# Fitting a nanobody to a dehydratase surface

This site on 3-hydroxyacyl-ACP dehydratase, from a Cyclobacteriaceae bacterium, mixes greasy side chains with charges and exposed backbone. A binder must cover the nonpolar surface without leaving polar groups unpartnered. All structures and changes in binding here are computed, not measured.

Target: MTAIENLIPQRAPMIMIDDLVVASADKAVTKYRVKKNNVFLTDNGYFNESGLVENIAQTAAAQAGYMAHVNGISPAVGFIAAINALEVYDLPCVNSTVETTVTVTNRVFDVVIIEGTVEQNEKLLCRCKMKIFIKPG

Starting nanobody: QVQLQESGGGLVQAGGSLRLSCAASGNIFGIPWIGWYRQAPGKEREFVAAINNLGITVYADSVKGRFTISRDNAKNTVYLQMNSLKPEDTAVYYCASDNHDYWGQGTQVTVSS

Numbering is sequential along each chain, not by an antibody scheme. Mutations are in the binder, and each variant is compared with the parent sequence, the best design so far.

## N to L at position 99

Problem: N99, in the binder's CDR3 loop, rests against target P9. Is leucine predicted to bind better or worse?

Solution: Far worse, with no reliable pose. Losing the polar amide may matter, but the contacts do not explain the drop. The parent stays.

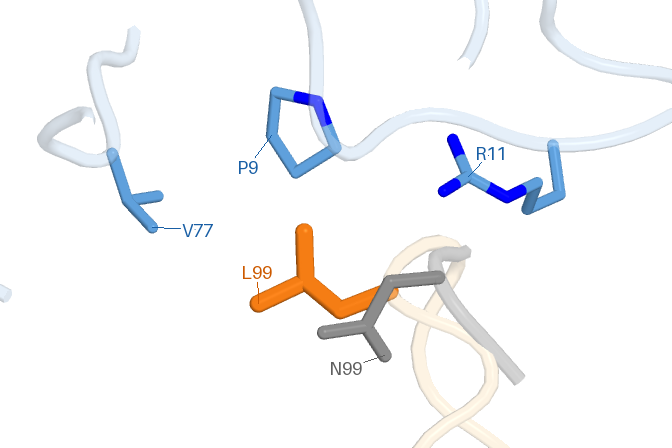
N to L at position 99 near target P9, R11 and V77, with the old side chain gray, the new one orange and the target blue. Each close-up shows one of several predicted models, with close polar atoms joined by dashes; the discussion ignores those that don't recur across predictions.

## D to F at position 98, H to Y at position 100

Problem: In CDR3, D98 touches target M14 and hydrogen-bonds backbone to backbone with R11. H100 touches target R11 and bonds to the A12 backbone. Does the variant hold on as well?

Solution: Yes, and better, by prediction. F98 keeps the backbone bond and covers target P13 and M14. Y100 lies against P9 and R11, bonding backbone to backbone with P9, and binder D101 now reaches R11. The rings probably suit this proline-rich loop, though neither is tested alone here. Both enter the parent sequence.

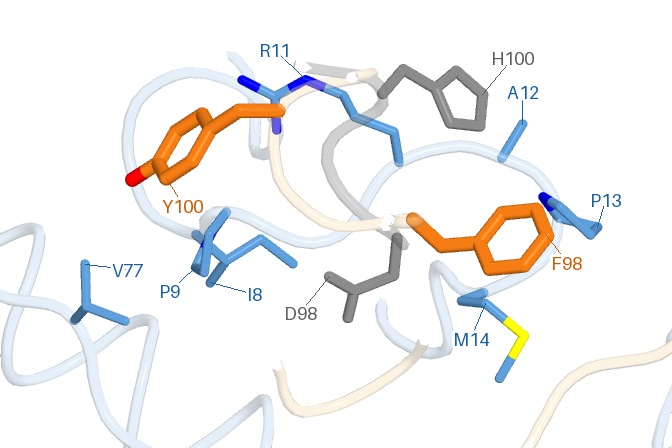
D to F at position 98 and H to Y at position 100, beside target P9, R11, P13 and M14.

## V to L at position 58, D to W at position 101

Problem: V58 in CDR2 contacts target V39 and F40, while D101 meets target R11. Does this variant outperform the parent?

Solution: No, it is predicted to fall far short, and no pose is dependable. Crowding or the loss of an acid near arginine could be responsible. Neither mutation is kept.

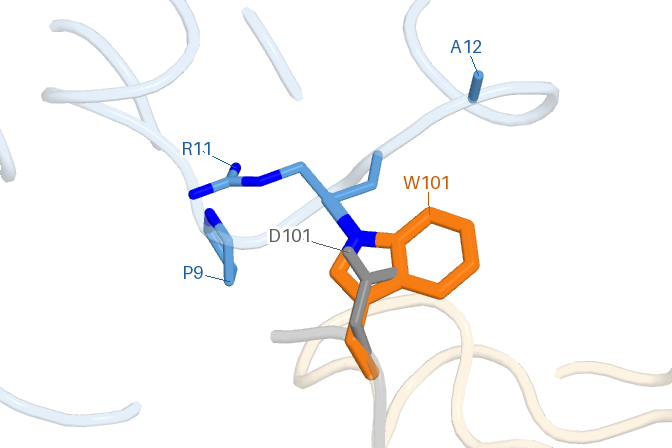
D to W at position 101, near target P9, R11 and A12.

## P to I at position 32, L to F at 54, V to Y at 58, N to F at 99

Problem: P32 in CDR1 touches target F79, and L54 in CDR2 touches I80 and I83. V58 meets target V39 and F40, and N99 meets P9. Is affinity left intact?

Solution: No, predicted affinity drops sharply and the pose is uncertain. The larger side chains may not fit, but no single one can be blamed. The parent stays.

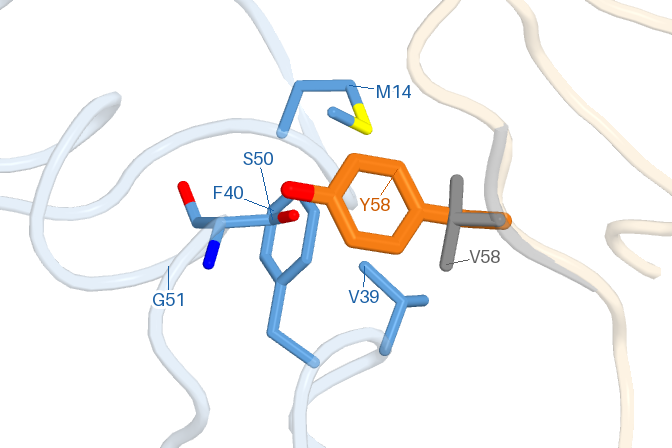
V to Y at position 58, overlaid on the parent's pose near target M14, V39 and F40.

## I to L at position 28, G to L at 30, W to R at 33, D to N at 101

Problem: In CDR1, I28 has no steady contact and G30 grazes target F79. W33 covers target M14 and F40 and hydrogen-bonds to E54. D101 touches target R11. What is likely to happen to binding?

Solution: It is predicted to diminish greatly, leaving no trustworthy pose. Arginine could pair with E54 but probably cannot replace tryptophan's broad nonpolar face, though the other mutations may contribute. None is kept.

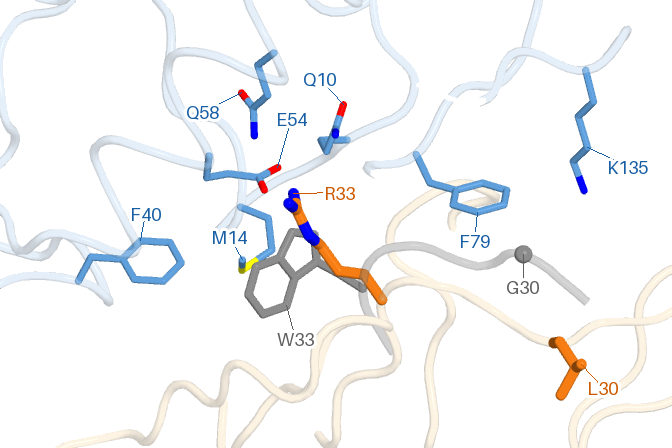
W to R at position 33 and G to L at position 30, overlaid on the parent's pose near target M14, F40, E54 and F79.

## I to Y at position 56, Y to W at position 100

Problem: I56 in CDR2 brushes target S50. Y100 contacts target P9 and R11, with a backbone bond to P9. Is the variant likely to be stickier?

Solution: No, it is predicted to be less sticky. Y56 settles against S50 and W100 touches P9 and V77, but the backbone bond and the R11 contact vanish. Those losses may outweigh the gains. The parent stays.

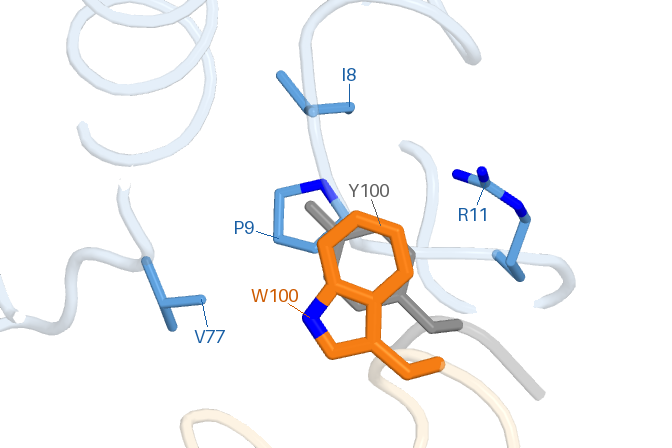
Y to W at position 100, near target P9, R11 and V77.

## Y to L at position 100

Problem: Y100 lies along target P9 and R11 and bonds to the P9 backbone. Does leucine bind better or worse?

Solution: Worse, in the prediction. L100 only skims P9, and the bond is gone. A flat ring probably seats this stretch of backbone better than a branched chain does. Tyrosine stays.

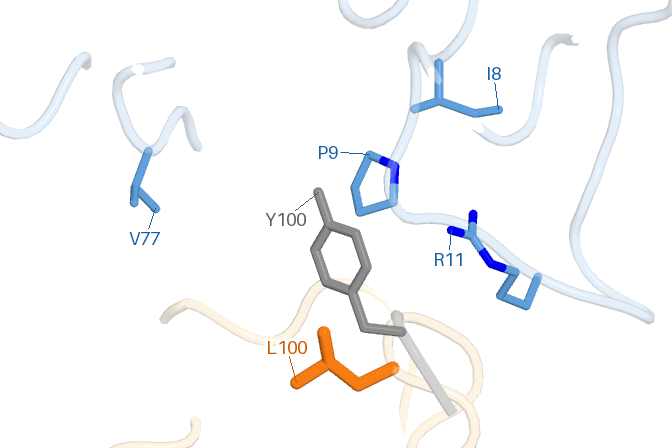
Y to L at position 100, near target I8, P9 and R11.

## I to L at position 28, G to H at 30, L to F at 54, I to Y at 56

Problem: I28 has no regular partner, G30 and I56 lightly touch target F79 and S50 respectively, and L54 contacts target I80 and I83. Does the variant hold on as well?

Solution: No, its predicted hold is far weaker, with no settled pose. The added rings may crowd the interface, but their effects cannot be separated. The parent stays.

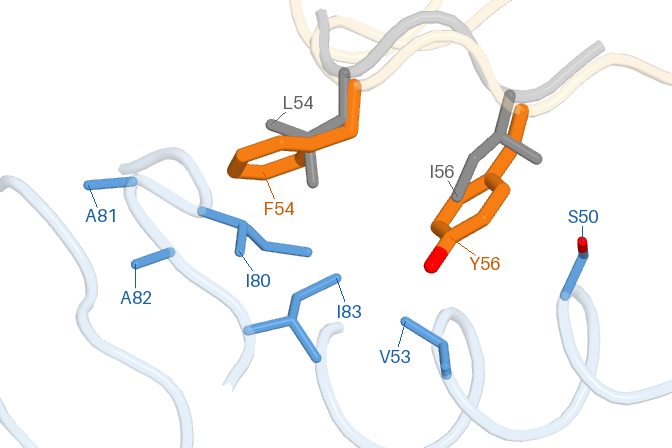
L to F at position 54 and I to Y at position 56, near target S50, I80 and I83.

## I to L at position 28, F to E at 98, N to S at 99, Y to G at 100

Problem: I28 makes no lasting contact, while F98, N99 and Y100 together cover target P9, R11, P13 and M14. Does this variant outperform the parent?

Solution: No, it is predicted to do much worse and finds no convincing pose. Stripping both rings from CDR3 plausibly removes much of its packing. Nothing is carried forward.

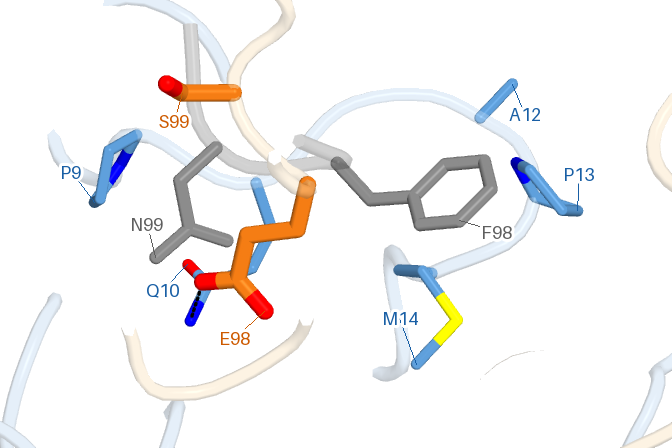
F to E at position 98 and N to S at position 99, near target P9, P13 and M14.

## G to D at position 30, L to Y at 54, V to L at 58, F to I at 98

Problem: G30 grazes target F79, L54 meets I80 and I83, V58 meets V39 and F40, and F98 covers P13 and M14. Is affinity left intact?

Solution: No, computed affinity falls steeply and no reliable pose emerges. Every variant that enlarges position 54 or 58 has fared this way, suggesting limited room, though always alongside other mutations. The parent stays.

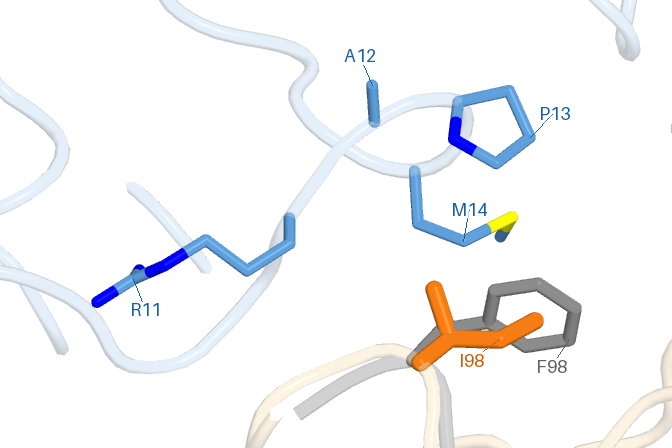
F to I at position 98, overlaid on the parent's pose near target R11, P13 and M14.

## P to Q at position 32

Problem: P32 rests on target F79. What is glutamine likely to do to binding?

Solution: It is predicted to enhance it. Q32 still contacts F79, while binder F29 gains target V77, F133 and K135, and N99 loosens from P9. Removing proline's constraint may let CDR1 settle differently. Q32 joins the parent sequence.

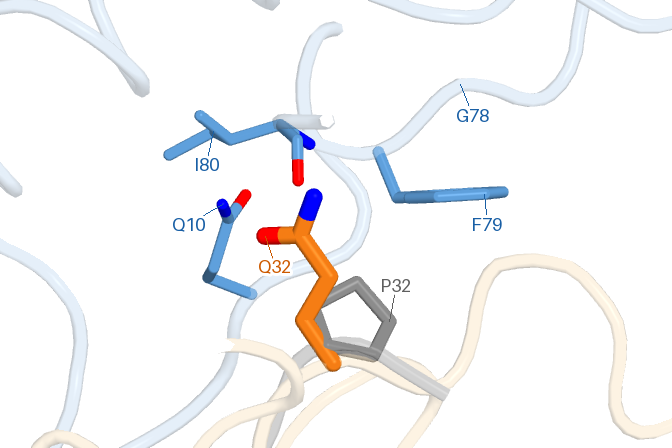
P to Q at position 32, near target G78, F79 and I80.

## L to I at position 54, V to A at 58, N to Y at 99, D to G at 101

Problem: L54 contacts target I80 and I83, and V58 contacts V39 and F40. N99 now only brushes target P9 and Q10, and D101 touches R11. Is the variant likely to be stickier?

Solution: Yes, it is predicted to be stickier. I54 and A58 keep the same partners, while G101 nearly lets go of R11. Y99 lies against target P9, Q10 and V77 and hydrogen-bonds to the G78 backbone. Binder K64 gains a salt bridge with target D43. Tyrosine's reach may help, but this variant cannot apportion credit. All four mutations are kept.

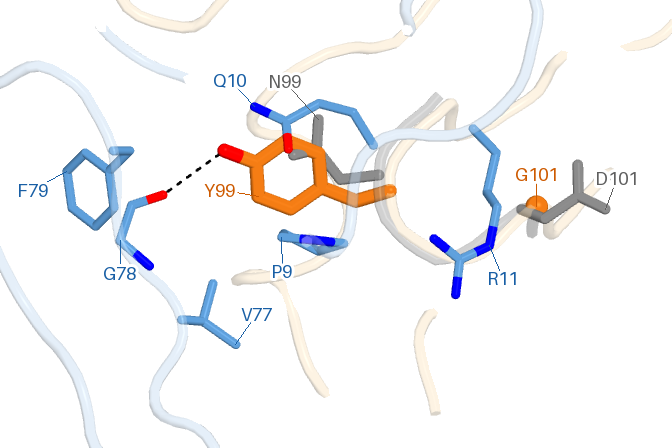
N to Y at position 99 and D to G at position 101, near target P9, Q10, R11, V77 and G78.

## Y to Q at position 99

Problem: Y99 spans target P9, Q10 and V77 and bonds to the G78 backbone. Does glutamine bind better or worse?

Solution: Predicted binding is worse. Q99 keeps P9 and Q10 but loses V77 and G78. Binder Q32 picks up a bond to the G78 backbone, apparently too little to replace the ring and hydroxyl. Tyrosine stays.

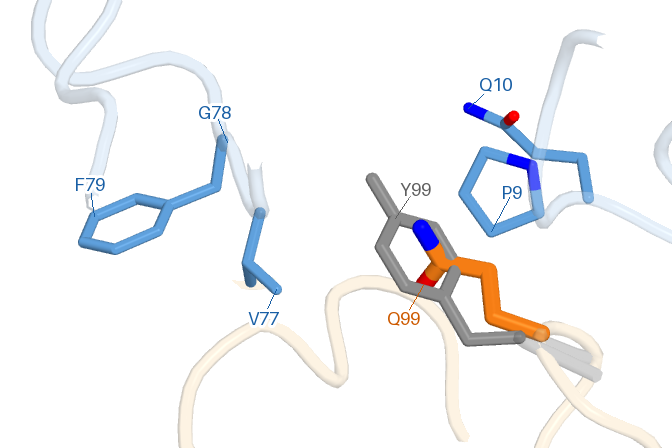
Y to Q at position 99, near target P9, Q10, V77 and G78.

## F to D at position 98

Problem: F98 covers target P13 and M14 and bonds backbone to backbone with R11. Does the variant hold on as well?

Solution: No, its predicted hold is much weaker. D98 keeps the bond and touches Q10 and M14, but leaves P13 and sits near target E54, another negative charge. Framework contacts also shift, with binder Y37 losing its bond to the A12 backbone. Repulsion and lost packing probably both contribute. Phenylalanine stays.

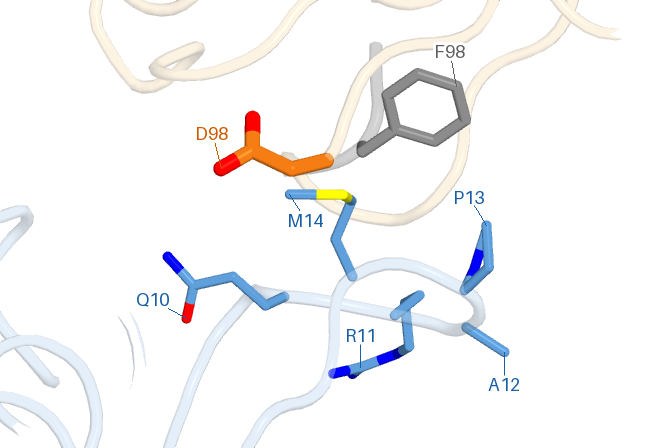
F to D at position 98, near target Q10, R11, P13 and M14.

## Y to P at position 99, G to N at position 101

Problem: Y99 links target P9 and Q10 with V77 and G78, and G101 just reaches R11. Does this variant outperform the parent?

Solution: No, it is predicted to fall far behind, without a credible pose. Proline lacks tyrosine's reach and may distort CDR3, though asparagine could contribute too. The parent stays.

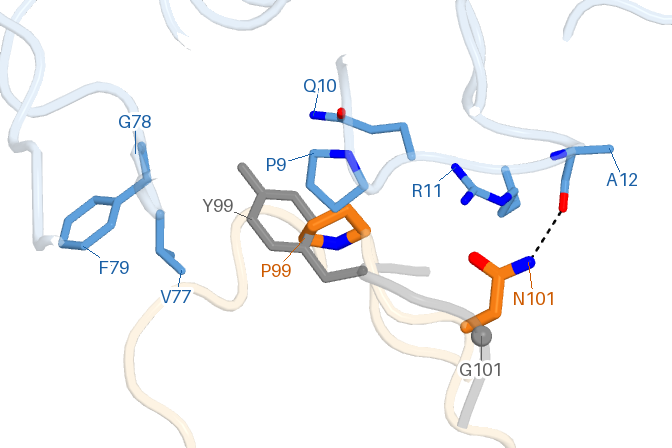
Y to P at position 99 and G to N at position 101, near target P9, R11, V77 and G78.

## Y to W at position 99, Y to W at position 100

Problem: Both tyrosines contact target P9. Y99 also touches Q10 and V77 and bonds to the G78 backbone, while Y100 bonds to the P9 backbone. Is affinity left intact?

Solution: No, predicted affinity drops. The tryptophans keep the packing and the P9 bond, but the G78 bond disappears, as do binder F29's contact with target K135 and the K64 salt bridge. Bigger rings seem a poor trade for the hydroxyl of Y99. Both tyrosines stay.

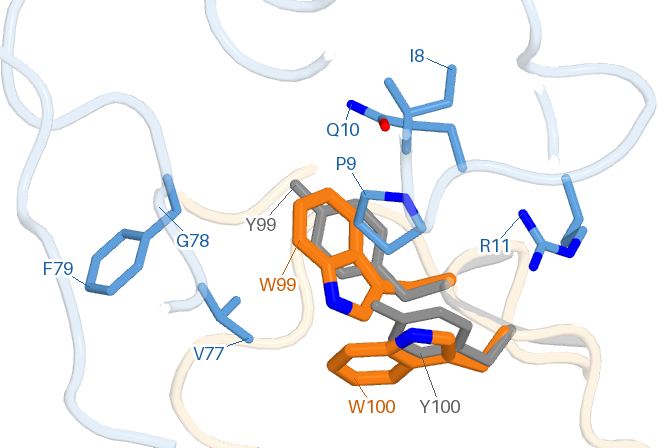
Y to W at positions 99 and 100, near target P9, Q10, V77 and G78.

## What this target wants

The best design carries Q32, I54, A58, F98, Y99, Y100 and G101. It is predicted to bind far better than the start, with moderate confidence in the modelled interface.

Final nanobody: QVQLQESGGGLVQAGGSLRLSCAASGNIFGIQWIGWYRQAPGKEREFVAAINNIGITAYADSVKGRFTISRDNAKNTVYLQMNSLKPEDTAVYYCASFYYGYWGQGTQVTVSS

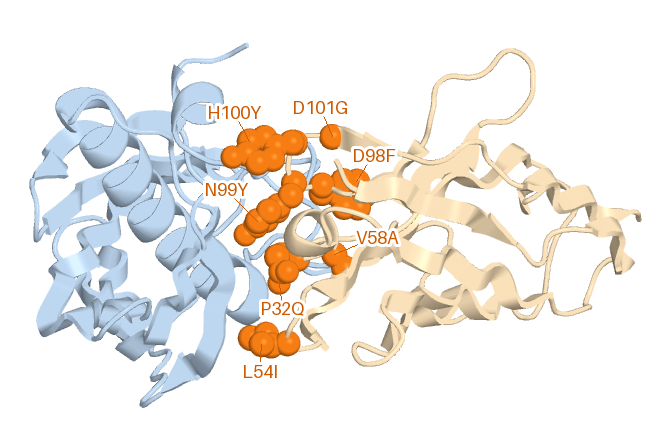
The final complex, with the target pale blue, the binder pale orange and the mutated side chains as orange spheres.

The predictions favor an aromatic CDR3 along the target loop from P9 to M14. Binder F98 covers P13 and M14, Y99 reaches V77 and the G78 backbone, and Y100 rests on P9, with backbone hydrogen bonds anchoring positions 98 and 100.

Elsewhere, they favor glutamine over proline at position 32, beside target F79. The best design also keeps W33 against target M14, F40 and E54, with compact nonpolar residues at 54 and 58 facing the I80 and F40 patches. N53 bonds to the target's I80 backbone, framework Y37 and F47 meet A12, P13 and V39, and K64 pairs with D43. These supporting positions are not tested singly.

The predictions argue against an acid at 98, leucine or glutamine at 99, leucine at 100, and tryptophans in place of both tyrosines. More tentatively, they discourage added bulk at 30, 54 and 58.